The target is nicotinamide-nucleotide adenylyltransferase from Thermoproteaceae.

Target sequence: MRPLFIGRFQPVHLGHLSAIEWVLKQDGVDRVIVGIGSSNQSFTFKNPFTAGERIDMLTEALDSINVKYSICTIPDTGGLASIWFSYVRNYCPSFDLIYSNDEFTRLALSYWKIPVFNTPLFNKEKLSGTNIRLLMALGKKEWTSLVPEPVREFIERINGVERVRKLAVIEGVVKE

Starting minibinder sequence: STDQEILQGLMQRALADADEQLGNYDRGLPDPGSGKKLTPEEADAFRKARAEILAKHPDDKDDPPVIAALTVIFDWFDN

This is the structural model for those sequences.
């Protein structure tokens, strides 16, 4: 069985890895397909990393736990959420079921009567992309303990913290 | 410092966003731009987060509670 696990991974964090490991422990699962949602969004505070950067970070993280996986990217439909499952079918390898904890994903896929299953949430107050990006923007080093070590190294190598800080200034801080 | 300037701006933005959405919730209206609505549970969380942000004193060195409050508000808009 090949589940599709959908997230934005902005960035991938330890909660995502715990959810993926949980999915791989379910009966009959031999590999996971990791779907990067909003793959056509980047350089915003909500979505600071490109799809390519997210692929690289996921690859390093998933290789480090030695699991069978594939990665695909799923762009946004530009407001036509009712056709988003067509994008899933177009951009993803074959899959048998969908895991996501995102209510928008569930609602959009319910239009096609496609069931979406939840995973357990792992330390959701700290392990969220929003919290991690806020910590980066505010110069707090605590984000480094919330992501896999290869992901921390990648983000620092591309100056990702400075990117997130600048995006926070552009979007969140009123100049003057 | 730069970090404190960013924090003050994010706090101002979060208060404005929370006030807008709590106002929409009180009138039974969705956000006109996104079409999203707060649930009663989300409205309660927004009120608590708003209160925590308003209680932050400039001399306080304890940022984690306000960062958690900012996360509650901004995560709603991010998902």

Every structure here is predicted, and every binding outcome is inferred from those structures rather than measured.

## Trial 1: D63W

What happens when D63W replaces an aspartate in the binder's third helix that forms a salt bridge with the target's K140?

Predicted binding is improved. The tryptophan gives up the salt bridge but lies against both K140 and L138 of the target, while binder I67 loses touch with K140. Covering the leucine with a broad ring probably repays these losses. This variant becomes the template, the best design so far, on which further substitutions are made.

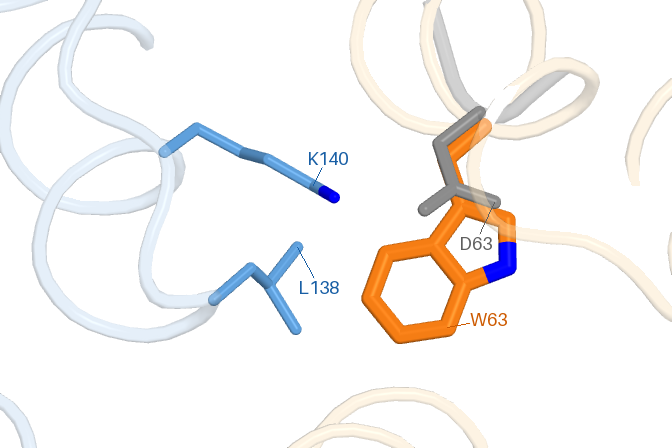
D63W beside target L138 and K140, with the old side chain gray, the new one orange and target residues blue. Each close-up shows one of several predicted models, with close polar atoms joined by dashes; the text counts only contacts that most of the models share.

## Trial 2: I6E and F77W

In the binder, I6 of helix 1 nestles against target A137, L138 and V169, and F77 of helix 3 grazes target K46. How do I6E and F77W fare together?

The pair is predicted to weaken binding greatly, and the binder can no longer be placed reliably. Putting a charge into a hydrophobic patch is a plausible cause, though the effect of the bulkier tryptophan cannot be separated from it. Neither substitution is kept.

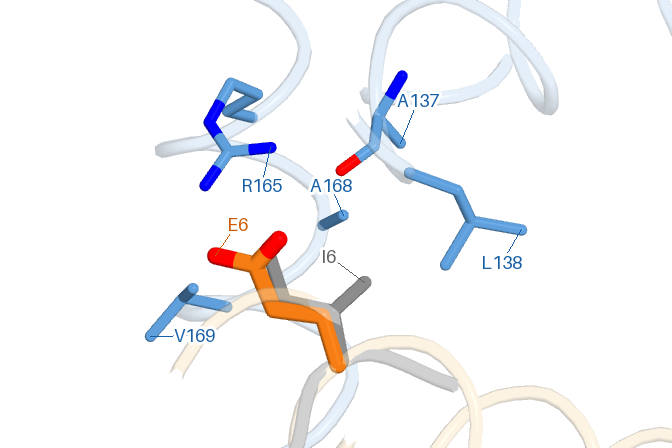
I6E, overlaid on the earlier design's pose, with target A137, L138, R165, A168 and V169.

## Trial 3: L10V

What does L10V do to helix 1, where the leucine touches target L134 and L138?

It is expected to reduce affinity sharply, so L10 stays. No trustworthy bound arrangement emerges. Valine is still hydrophobic, but it is shorter and less suited to a helix, and may fail to reach the two target leucines.

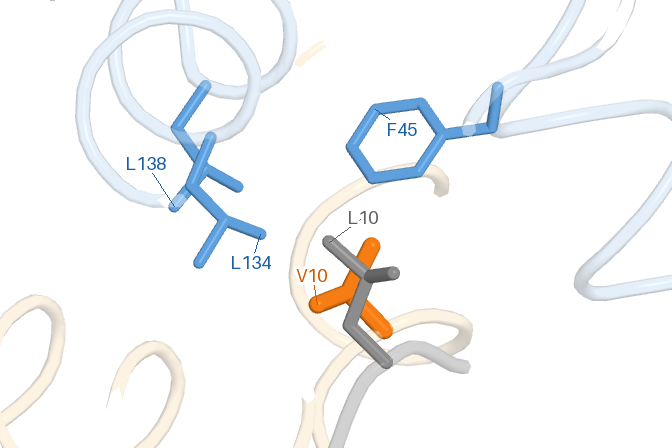
L10V with target F45, L134 and L138.

## Trial 4: D3W

Binder D3, early in helix 1, makes a salt bridge with target R165. What follows from D3W?

Predicted binding is greatly reduced, and the template keeps D3. The binder shifts, the new ring only brushes target L138 and K140, and binder L10 and W63 both lose L138. The charge pair may help hold helix 1 in position, which a tryptophan apparently cannot do.

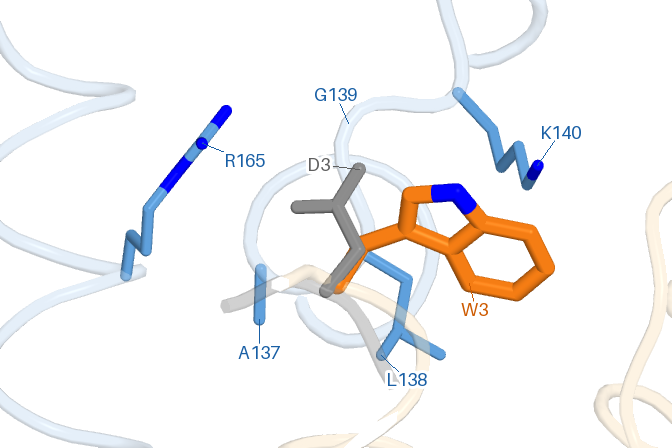
D3W with target A137, L138, G139, K140 and R165.

## Trial 5: F74V

How does the design respond to F74V, which removes a helix 3 ring resting on target L134?

The substitution is predicted to weaken binding severely and is dropped. Valine meets target T130 instead, and binder L70 also loses L134. Binder W63 moves from target L138 to L135 and E142, while binder R13 gains a hydrogen bond to the target's E171 backbone. The small side chain probably leaves L134 poorly covered.

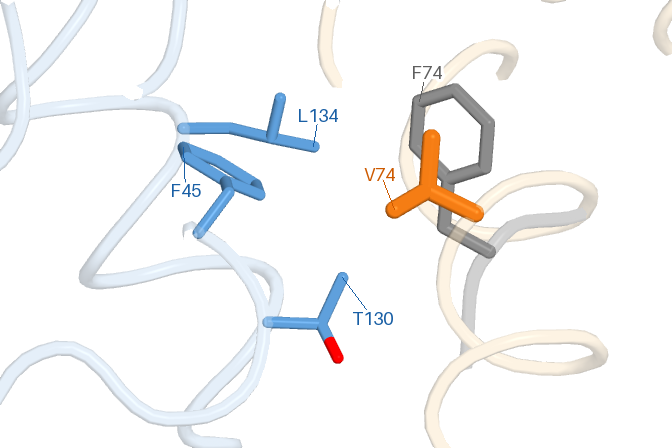
F74V with target F45, T130 and L134.

## Trial 6: L7I

L7 in the binder's first helix leans on target L138. What is the effect of exchanging it for its isomer through L7I?

A large reduction in affinity is expected, and leucine is retained. Isoleucine still touches L138, so the contacts do not explain the result. Branching closer to the backbone might suit the helix or the local fit less well.

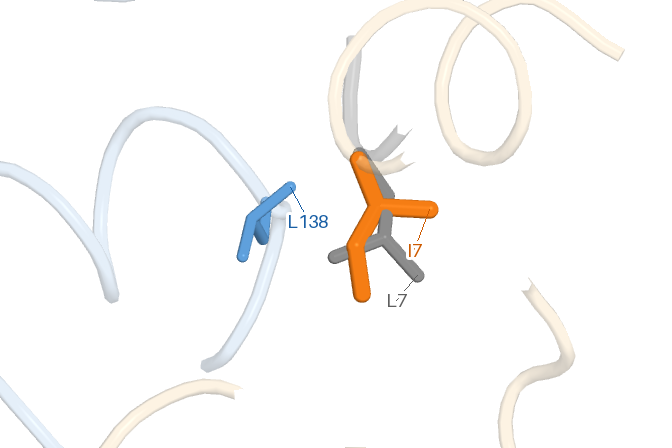
L7I with target L138.

## Trial 7: I67V and D78N

On helix 3, I67 contacts target L135 and L138, while D78 touches target K46, hydrogen-bonds to T130 and forms a salt bridge with R133. What comes of combining I67V and D78N?

Predicted binding is much reduced, and the template stands. V67 holds only L135, and N78 keeps K46 and T130 but lacks the salt bridge. Binder W63 trades target L138 for L135 and E142, and binder L70 loses target L134. The missing charge, the thinner hydrophobic cover or both could be responsible.

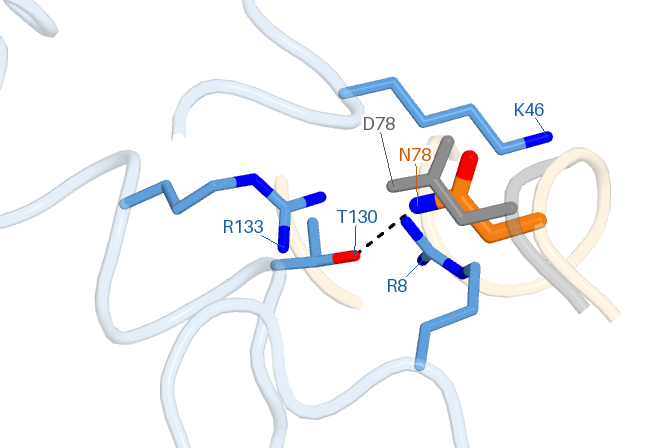
D78N with target R8, K46, T130 and R133.

## Trial 8: R13Y

In the template, R13 of helix 1 lies alongside target K175. Where does R13Y lead?

It is predicted to weaken binding substantially and is not carried forward. Tyrosine also lies against K175, leaving no clear explanation in the contacts. Arginine hydrogen-bonds to the target's E171 backbone in the starting design, so its reach and polar tip may matter.

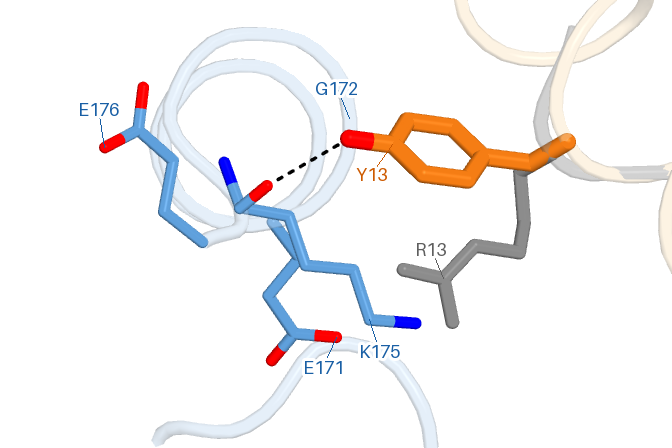
R13Y with target E171, G172, K175 and E176.

## Trial 9: E20A

What results from E20A, at a helix 1 glutamate that makes no consistent contact with the target?

Predicted binding is reduced, so E20 remains. Alanine has no regular partner either, although binder W63 slides from target L138 to L135 and E142. Any effect is presumably indirect, perhaps through the binder's charge or its internal interactions.

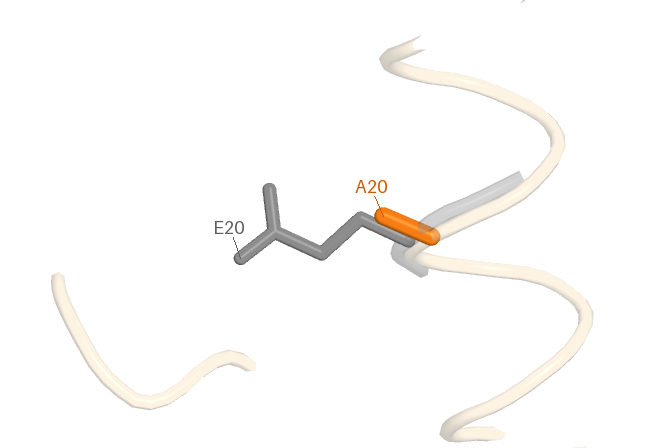
E20A, with no target residue near enough to be drawn.

## Trial 10: I67N

Binder I67 sits against target L135 and L138. How does I67N play out at this helix 3 site?

The change is expected to reduce affinity greatly, and the template keeps isoleucine. The binder's placement becomes too uncertain to assign contacts. A polar amide is likely costly to bury between leucine side chains, which offer it no hydrogen bonds.

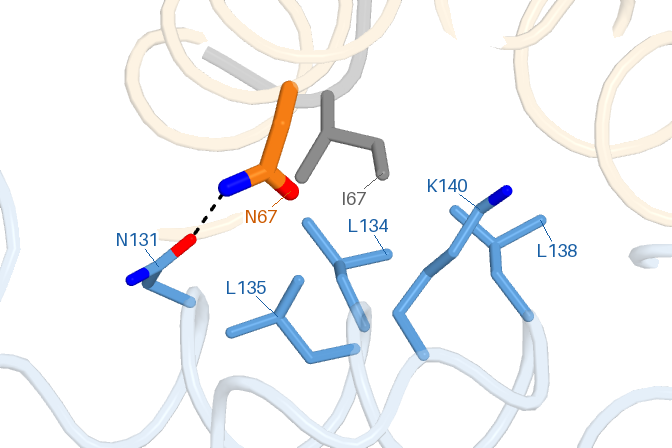
I67N with target N131, L134, L135, L138 and K140.

## Trial 11: F74W

What if F74W enlarges the helix 3 ring that covers target L134?

This is predicted to weaken binding, though less than valine at the same position, and it is set aside. Tryptophan maintains the L134 contact. Binder R13 now touches target G172, and binder W63 again leaves L138 for L135 and E142. The site seems to favor a ring of phenylalanine's size, with a larger one perhaps nudging the helix.

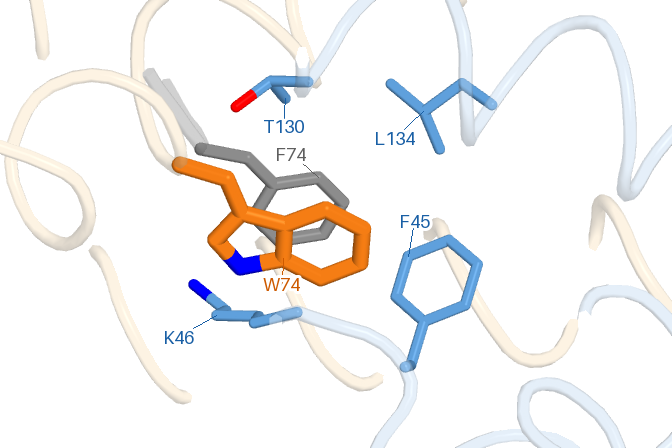
F74W with target F45, K46, T130 and L134.

## Trial 12: P64D

P64, near the start of the binder's third helix, has no lasting contact with the target. What does P64D bring?

Predicted binding is improved, and this variant becomes the template. The aspartate finds no steady target partner either, so contacts do not account for the gain. A negative charge is often favorable near a helix's amino end and might stabilize the stretch carrying W63.

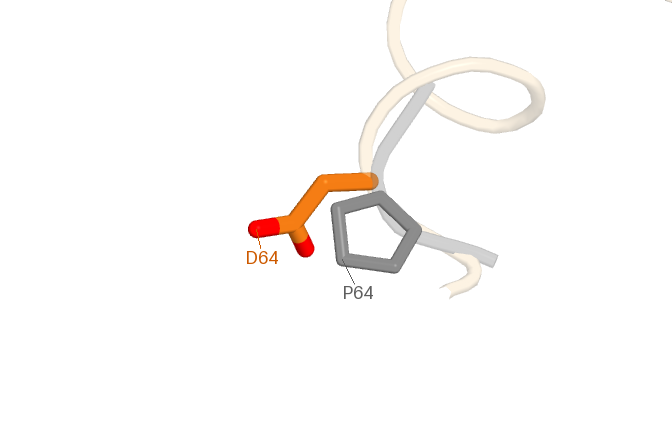
P64D, with no target residue within drawing range.

## Trial 13: T71N and F74Y

On helix 3, T71 touches target T130 and N131 and hydrogen-bonds to the latter, while F74 rests on target L134. What do T71N and F74Y do together?

They are expected to enhance affinity, and both enter the template. N71 hydrogen-bonds to the backbone and side chain of target N131 and also meets L134. Y74 spans target L134 and F45. Elsewhere, binder L10 gains F45, and binder D75 loses its hydrogen bond to target T130. Better polar pairing at N131 and wider hydrophobic cover may both help, but neither substitution is tested alone.

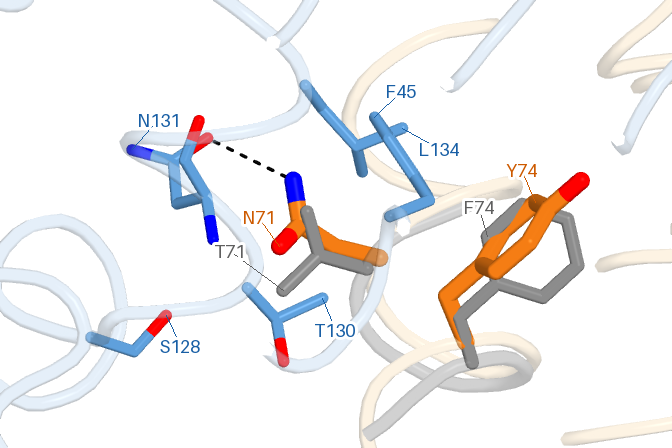
T71N and F74Y with target F45, S128, T130, N131 and L134.

## Trial 14: D3Y and D78Y

Binder D3 pairs with the charge of target R165. Binder D78 does likewise with R133, touches K46, hydrogen-bonds to T130 and makes a backbone hydrogen bond to R8. What is the outcome of D3Y plus D78Y?

Predicted binding is sharply reduced, and both aspartates stay. The modelled complex is too uncertain to show where the tyrosines go. Removing two salt bridges while adding bulk is a likely cause, although each substitution's share is unknown.

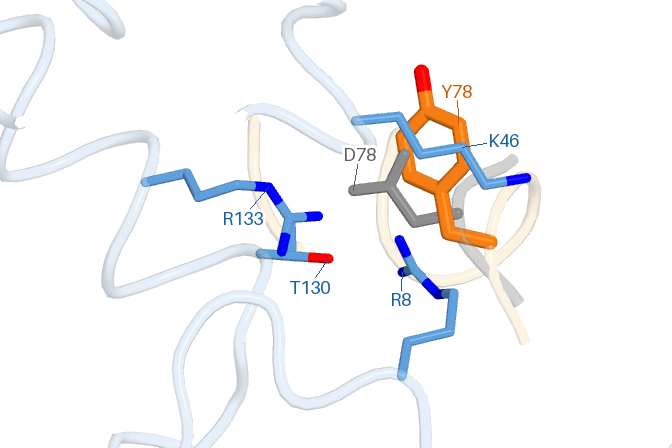
D78Y, overlaid on the earlier design's pose, with target R8, K46, T130 and R133.

## Trial 15: S1M and W63D

Binder S1 lies in a loop without a regular target partner, and W63 covers target L138 and K140. How does S1M combined with W63D compare with the template?

The combination is predicted to weaken binding and is not adopted. M1 makes a backbone hydrogen bond to target R165 and touches V169, while D63 regains the K140 salt bridge but loses L138. Binder I6 also loses L138, and binder D3 picks it up. Losing the tryptophan is a plausible cause given trial 1, but S1M may contribute.

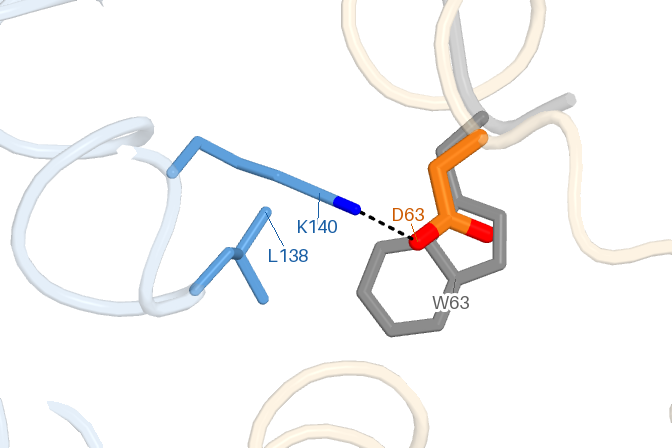
W63D with target L138 and K140.

## The final design

The best design is the template from trial 13, carrying D63W, P64D, T71N and F74Y. Its predicted binding is greatly improved over the start, and its interface is modelled with confidence.

Final sequence: STDQEILQGLMQRALADADEQLGNYDRGLPDPGSGKKLTPEEADAFRKARAEILAKHPDDKDWDPVIAALNVIYDWFDN

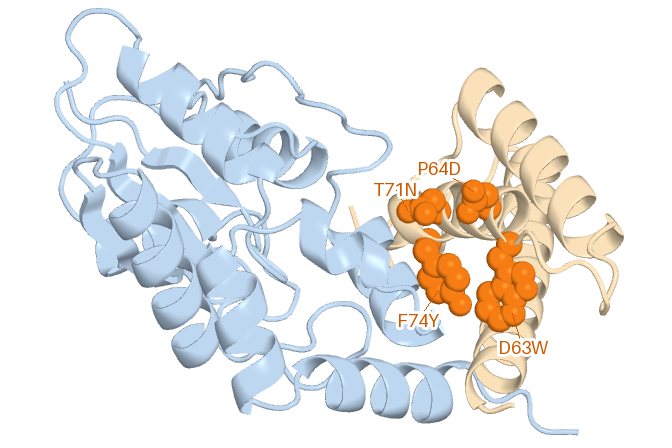
The final complex, with the target pale blue, the binder pale orange and the side chains that differ from the start as orange spheres.

So what does this target want from a binder?

The predictions favor well-fitted hydrophobic cover around target L134, L135 and L138. Binder helix 1 supplies I6, L7 and L10, and helix 3 supplies W63, I67 and a six-membered aromatic ring at 74. That ring fares best as tyrosine in combination with N71, which hydrogen-bonds to target N131.

Around this core, they favor aspartates at binder positions 3 and 78, paired with target R165 and R133, although position 78 is never changed alone. Arginine is preferred to tyrosine at 13, and the acidic E20 and D64 appear helpful without steady target contact.

The changes to avoid, by these predictions, are polar or charged side chains facing the target's leucine side chains, valine at 10 or 74, isoleucine at 7, tryptophan at 74 and loss of the aspartates that pair with arginines. Trading a salt bridge for tryptophan depends on the site: it is favored at 63, where the ring settles onto target L138, and disfavored at 3, where the binder shifts.